The target is a bacterial DUF1064 domain-containing protein.

Target sequence: MKKKSYRGTRCEKRTMSKCADGVARTYSVLESKYADKLEADPNVKEFRCQVLLEGLDIGKYCSDFVATKVDGELMVRECVYRKHLTKPMTAKLLDASRNFWRRRWVEDWGIVVDKKEDADGEKPTD

Starting nanobody, numbered sequentially along the chain: QVQLVESGGGSVQAGGSLRLSCAASGSFSLNDVSGWFRQAPGKEREGVAALMGFVGHTYYADSVKGRFTVSLDNAKNTVYLQMNSLKPEDTALYYCAANFEGPGPGRISGDVKYWGQGTQVTVSA

Predicted starting complex, target first:
């Protein structure tokens, strides 16, 4: 069963030279900030956003970032807000992603979370 | 039913080139991990090249790096192995492999779900 898990969130599109398609597609402030970090990282040669993982038992899932490092190895990062870390479905999706990539010889897998101060919110100033 | 059909094998002299093709049948996609293994007489089957098509990432055995190139044509659902600068040591039965995974880091390993029948490559000195 294919299913997009992030619908309803506005996609931000930015031209980034290290992005494989030339355009980074991000769906949160956390993702937008991490894309900036990848663009600036001298160990990152190229990256892709929203990479669809086919064949997962849990259904359709996209890895937020897949990067090719300068040594030729892949790096995968899943962006997750701290407030979602306690949700059972979040754990299942992260486990599925980690297992998917490990089976494909990708050892450099991790999560990217917001800072504790950021987790209390991007407080509206309005 | 998945069928993998190899072609392009044959005999060449050392220094020559061959291009192997492997077409997948039905609704099966080669866009996940696909690639090539080979088995020389008296030896174990070994991984040659693999492609993770959905991210465009390739892996090569050290013995073929720089000489062989794996590629995928999604429209034709066909994976290729371009073999240049062939050596007698490359003589083997070459197998197309699809949808494979392994427990080992960074190597082309043997948990292969779908195999082709194999195509012979013979390289004369």
């Amino acid at each position: 069963m294919k299913k997009k898990s992030y619908r309803g969130t506005r996609c931000e599109k930015r031209t980034m030279s290290k992005c494989a398609d030339g355009v980074a597609r991000t769906y949160s402030v956390l993702e937008s900030k991490y894309a900036d970090k990848l663009e600036a990282d001298p160990n990152v040669k190229e990256f892709r956003c929203q990479v669809l993982l086919e064949g997962l038992d849990i259904g359709k899932y996209c890895s937020d970032f897949v990067a090719t490092k300068v040594d030729g190895e892949l790096m995968v990062r899943e962006c997750v807000y701290r407030k979602h870390l306690t949700k059972p479905m979040t754990a299942k999706l992260l486990d599925a992603s980690r297992n998917f990539w490990r089976r494909r010889w990708v050892e450099d897998w991790g999560i990217v979370v917001d800072k504790k101060e950021d987790a209390d919110g991007e407080k509206p100033t309005d | 039913q998945v069928q993998l059909v190899e072609s392009g094998g044959g005999s060449v002299q050392a220094g020559g080139s061959l291009r192997l093709s492997c077409a997948a049948s039905g609704s099966f996609s080669l866009n996940d991990v696909s690639g090539w293994f080979r088995q020389a007489p008296g030896k174990e089957r070994e991984g040659v090249a693999a492609l993770m098509g959905f991210v465009g990432h390739t892996y090569y055995a050290d013995s073929v790096k720089g000489r062989f190139t794996v590629s995928l044509d999604n429209a034709k659902n066909t994976v290729y192995l371009q073999m240049n600068s062939l050596k007698p040591e490359d003589t083997a039965l070459y197998y197309c492999a699809a949808n494979f995974e392994g427990p080992g880091p960074g190597r082309i390993s043997g948990d292969v779900k779908y195999w082709g029948q194999g195509t012979q490559v013979t390289v004369s000195a």

All structures and binding outcomes described here were computed by a prediction model, not measured.

The variant carrying V33→A and V55→D was predicted to bind far less strongly than the starting design, which served as the first reference. In CDR1, V33 had packed against target R104 and W105. In CDR2, V55 had rested on target R48 and V51, with a backbone hydrogen bond to R48. The variant had no reliable pose. Both replacements gave up hydrophobic surface, and either could have been responsible.

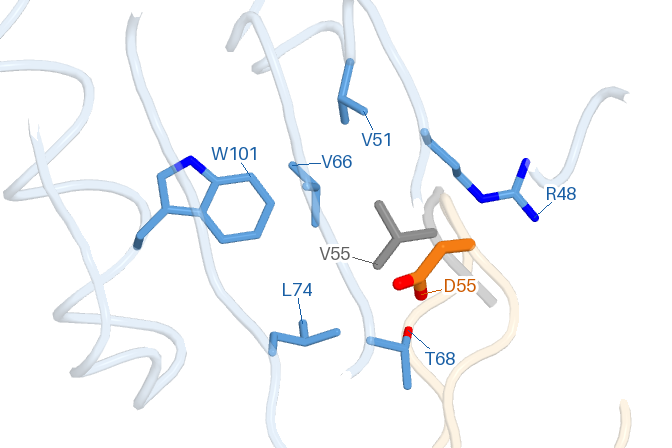
V55→D among target R48, V51, L74 and W101, with the old side chain gray, the new one orange and the target blue. Here and below, any dashes link polar atoms that lie close in one sampled model; the discussion ignores those that don't recur across predictions.

There was reason to expect that D32→E with V55→E made binding much weaker. D32, in CDR1, had formed a salt bridge with target R104, but the model could not place this variant with confidence. Glutamate kept the charge at 32 while changing its reach. At 55 it put an acid against nonpolar target V51, a cost that nearby R48 may not have offset.

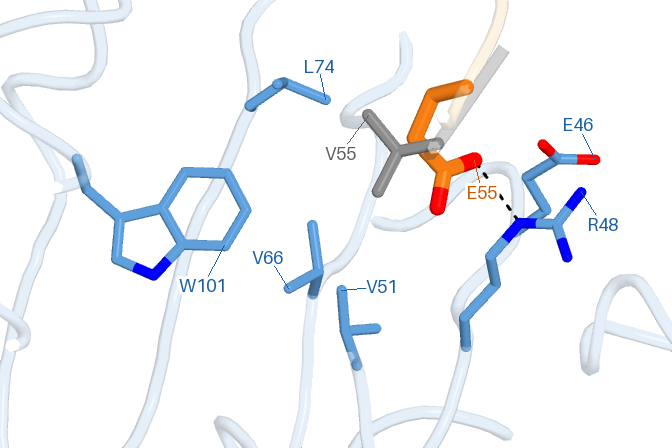
V55→E near target R48, V51, L74 and W101.

D32→S with S109→L made predicted binding weaker. Neutral serine lost the salt bridge to target R104. In CDR3, S109 had only grazed target W105, and leucine found no lasting contact. Binder M52 also lost its packing on target L74, and V55 its packing on R48. The missing charge pair was a plausible cause, though it was not tested alone.

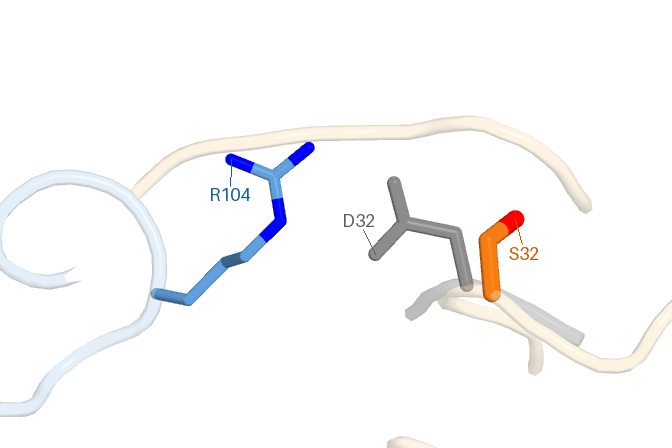
D32→S beside target R104.

It seemed from the model that the F54→W variant bound far less strongly than the reference. The CDR2 phenylalanine had nestled among target V51, F100, W101 and R104, whereas tryptophan gave no dependable pose. As this was the only replacement, it suggested a pocket that suited a phenyl ring but could not accommodate the larger indole.

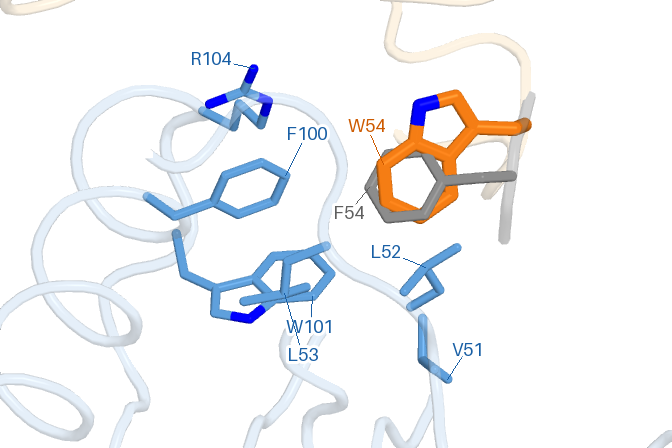
F54→W among target V51, F100, W101 and R104.

V55→I was expected to make binding neither stronger nor weaker. Isoleucine preserved valine's backbone hydrogen bond and packing, and also reached target L74 and W101. The site apparently tolerated a slightly larger branched hydrophobe without rewarding it, and valine stayed.

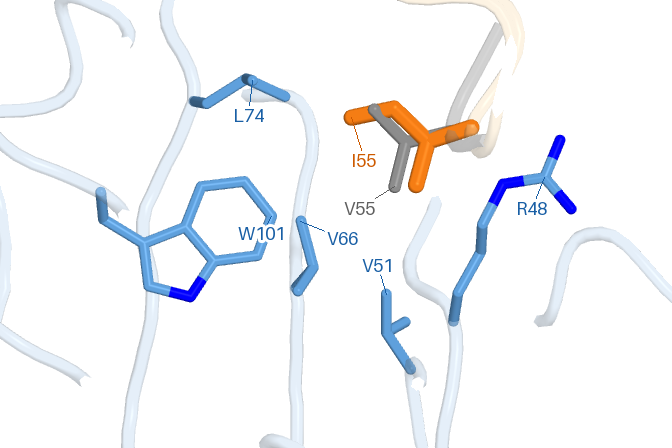
V55→I near target R48, V51, L74 and W101.

G106→P made no real difference to predicted binding. This CDR3 glycine had only brushed target W105, and proline made no consistent contact. Stiffening the loop here appeared to matter little, so the reference was unchanged.

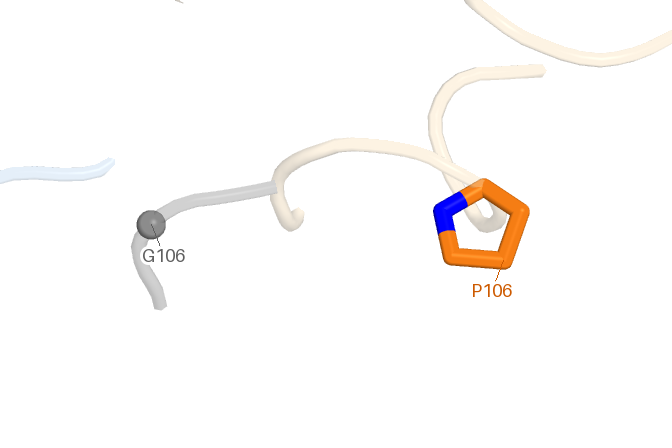
G106→P, with the old binder laid onto the new pose and no target residue close enough to draw.

The variant with F100→L in the binder's CDR3 appeared in the model to bind more strongly than the reference. Leucine packed against target W105 just as phenylalanine had. Elsewhere, binder M52 gained contact with target W101, and S109 gained a backbone hydrogen bond to W105. The smaller side chain may have let the surrounding loops settle closer. This variant became the reference.

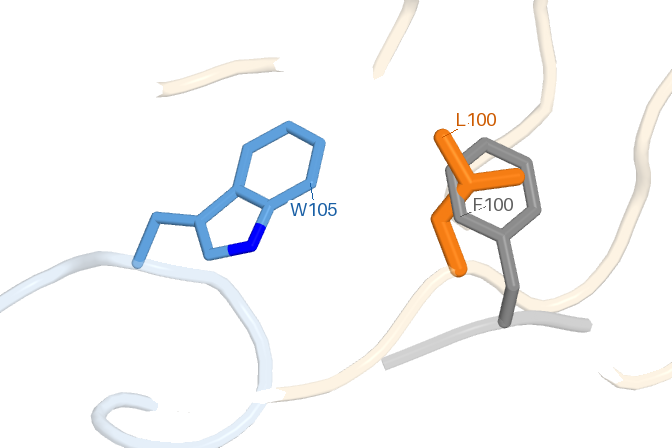
Binder F100→L against target W105.

There was reason to expect that S109→V made binding weaker. The newly gained backbone hydrogen bond to target W105 disappeared, leaving valine in only glancing contact. A branched, nonpolar side chain perhaps disturbed the local geometry that the bond required, and serine was retained.

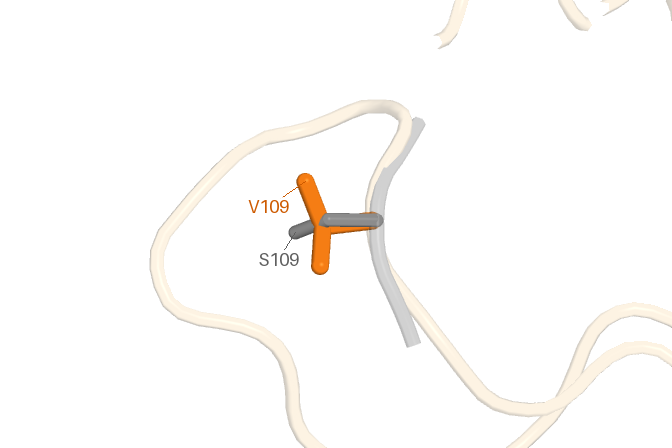
S109→V, with no target residue close enough to draw.

M52→L with P103→S made predicted binding stronger. In CDR2, methionine had touched target L74, W101 and R104, while leucine kept only R104. Binder Y59, however, gained a hydrogen bond to the backbone of R104. Neither residue at CDR3 position 103 made steady contact. Closer seating of Y59 or a freer loop could have helped, but the two effects were not separated. Both replacements entered the reference.

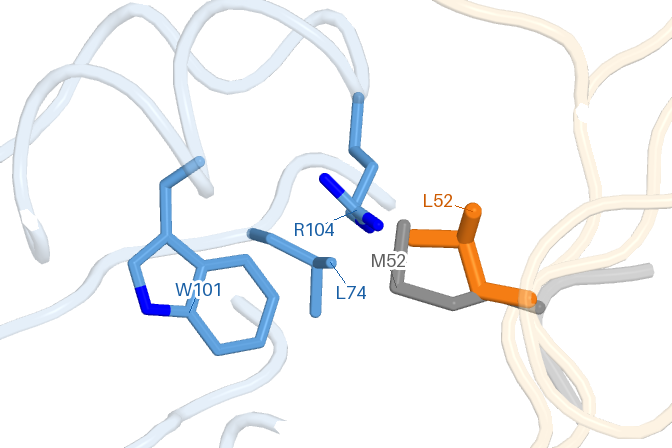
M52→L near target L74, W101 and R104.

It seemed from the prediction that the R107→K variant bound about as strongly as the reference. Lysine preserved this CDR3 position's salt bridge with target E73 and added packing on W105. Positive charge appeared to matter more than which side chain supplied it, and arginine stayed.

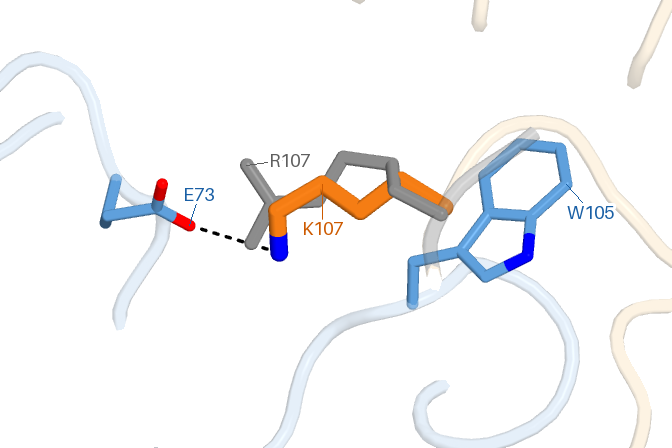
R107→K beside target E73 and W105.

L52→N with G102→K was expected to make binding much weaker. Binder L52 had packed on target R104, and G102 in CDR3 had shared a backbone-to-backbone hydrogen bond with target R103. No convincing pose remained. Asparagine brought a polar group to a packing site, while lysine added bulk and positive charge near the target's arginines. Either could have been damaging.

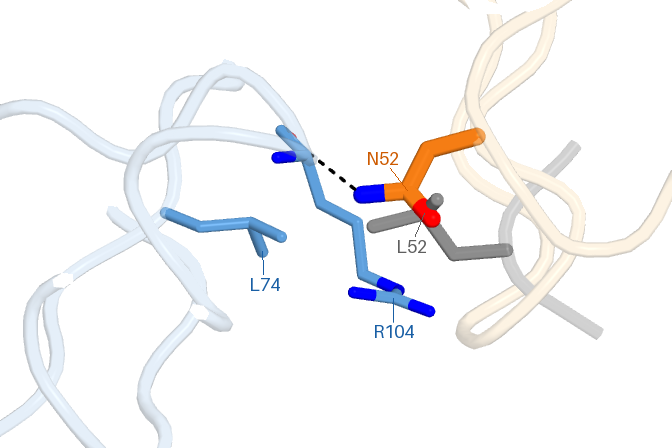
L52→N near target L74 and R104.

Y59→R with L100→H made predicted binding far weaker. In CDR2, arginine kept tyrosine's packing on target W105, exchanged the hydrogen bond to R104's backbone for one to W105's, and formed a salt bridge with E73. Binder R107 lost its own bridge to E73, so that charge pair had merely changed hands. Histidine gave up leucine's packing on W105 and only skimmed R104. Binder S109 lost its hydrogen bond too, although L52 gained contact with W105. The new polar contacts apparently could not make up for the disturbance around that tryptophan.

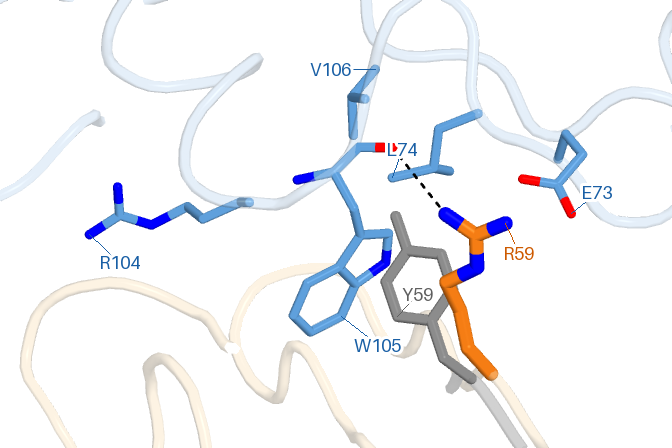
Y59→R among target E73, L74, R104 and W105.

The variant combining L52→Y and G102→S appeared in the model to bind far less strongly than the reference. Tyrosine packed on target L74 and R104 and hydrogen-bonded to the R104 backbone. Serine traded glycine's backbone bond with R103 for a hydrogen bond and packing with W105. Meanwhile, binder A50 and Y59 both lost their packing on W105, and Y59 lost its bond to R104. The larger side chains seemed to have won their contacts by displacing those of other residues.

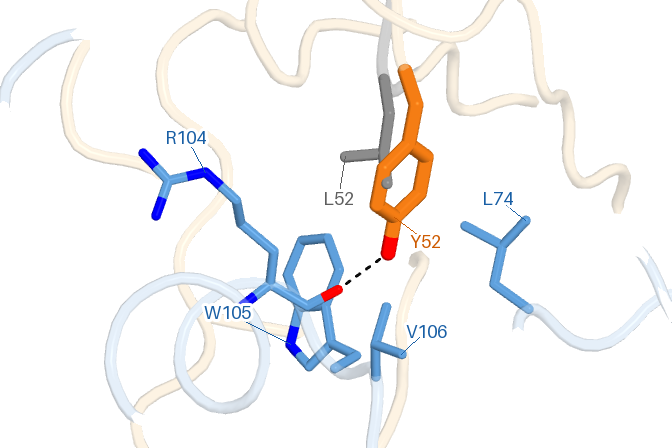
L52→Y near target L74, R104 and W105.

There was reason to expect that F54→I with H57→I made binding much weaker. In CDR2, H57 had lain against target L74 and hydrogen-bonded to the backbone of G72, which an isoleucine side chain cannot do. The other isoleucine replaced the flat ring in the pocket by target F100 and W101. With no trustworthy pose, the loss could not be assigned to either.

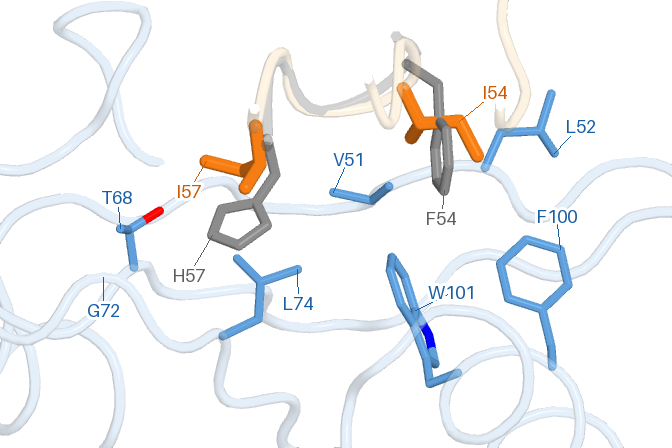
F54→I and H57→I near target V51, G72, L74, F100 and W101.

F54→L with V55→D made predicted binding far weaker. The two original residues had together covered the nonpolar patch around target V51, and the model again found no secure placement. Every variant that replaced F54, or put an acid at 55, had now fared badly, although the acids were never tested alone.

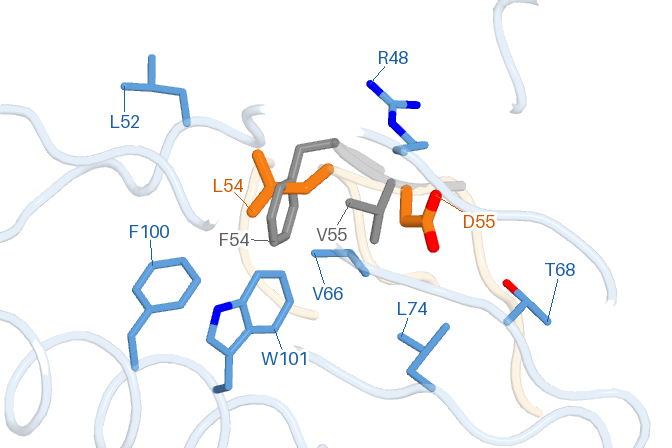
F54→L and V55→D near target R48, L74, F100 and W101.

It seemed from the model that the variant with F28→V and G56→D bound more strongly than the reference. Position 28, in CDR1, made no stable contact before or after. In CDR2, aspartate formed a salt bridge with target R48 where glycine had offered no steady contact. Unlike the acids at 55, it supplied this charge while leaving valine in place. The bridge was the likelier explanation, though an indirect effect of V28 remained possible. Both replacements were carried forward.

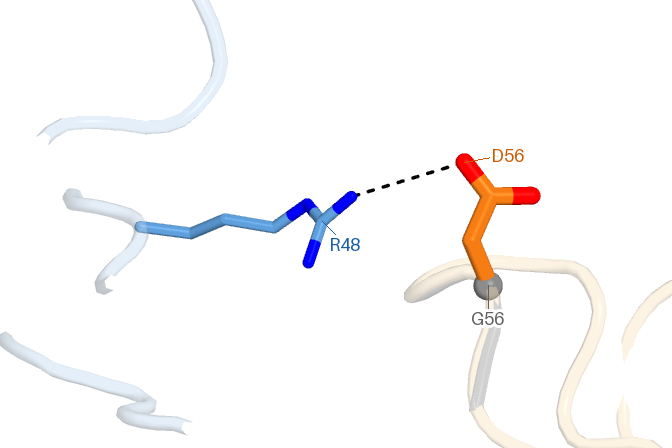
G56→D beside target R48.

G102→A with S109→W was expected to make binding weaker. Alanine kept the backbone bond to target R103 and added packing on R103 and W105. Tryptophan lost the backbone hydrogen bond that S109 had made to W105 and scarcely touched it. The salt bridges from binder D56 to target R48 and from binder E101 to target R103 also disappeared. Bulk at 109 was a reasonable suspect given the valine result, but alanine could have contributed. The reference stood.

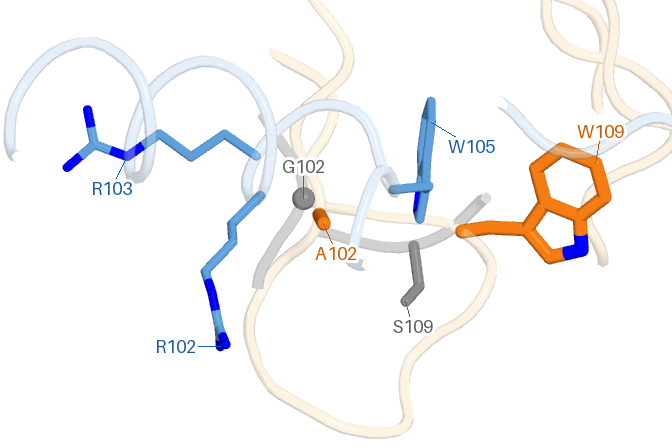
G102→A and S109→W near target R102, R103 and W105.

The best design overall carried F28→V, M52→L, G56→D, F100→L and P103→S. It had a confidently modelled interface and was predicted to bind far more strongly than the starting nanobody.

Final sequence: QVQLVESGGGSVQAGGSLRLSCAASGSVSLNDVSGWFRQAPGKEREGVAALLGFVDHTYYADSVKGRFTVSLDNAKNTVYLQMNSLKPEDTALYYCAANLEGSGPGRISGDVKYWGQGTQVTVSA

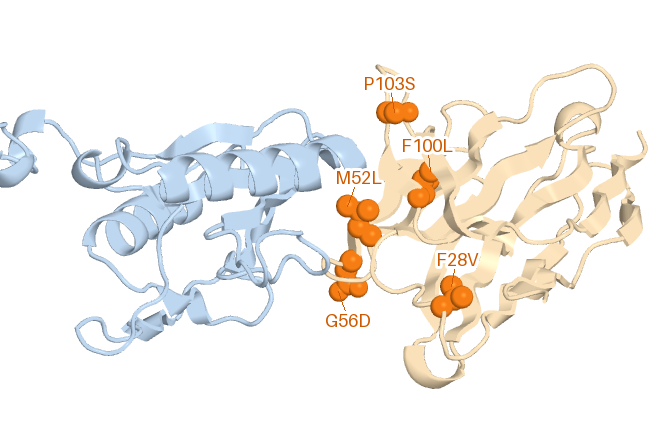
The final complex, with the target pale blue, the binder pale orange and the side chains that differ from the start as orange spheres.

The predictions favored a binder that covered two nonpolar features of this target. The pocket formed by target V51, F100, W101 and R104 took phenylalanine at binder position 54, flanked by valine or isoleucine at 55. Target W105 was surrounded by binder V33, A50, Y59 and L100, with leucine preferred to phenylalanine at 100. Binder L52 packed on neighboring R104.

Around these, the favored design matched the target's charges, with acids at binder 32, 56 and 101 facing R104, R48 and R103, and arginine or lysine at 107 facing E73. Binder H57 and Y59 hydrogen-bonded to the target backbone, while small G102 and S109 bonded through their own backbones.

The clearest things to avoid were tryptophan at 54 and valine at 109, each unfavorable on its own. Paired replacements also argued, less directly, against aliphatic residues at 54, acids at 55, asparagine or tyrosine at 52, and added bulk at 102 or 109. New contacts tended to accompany better predicted binding when the existing hydrogen bonds, salt bridges and packing on target W105 survived alongside them.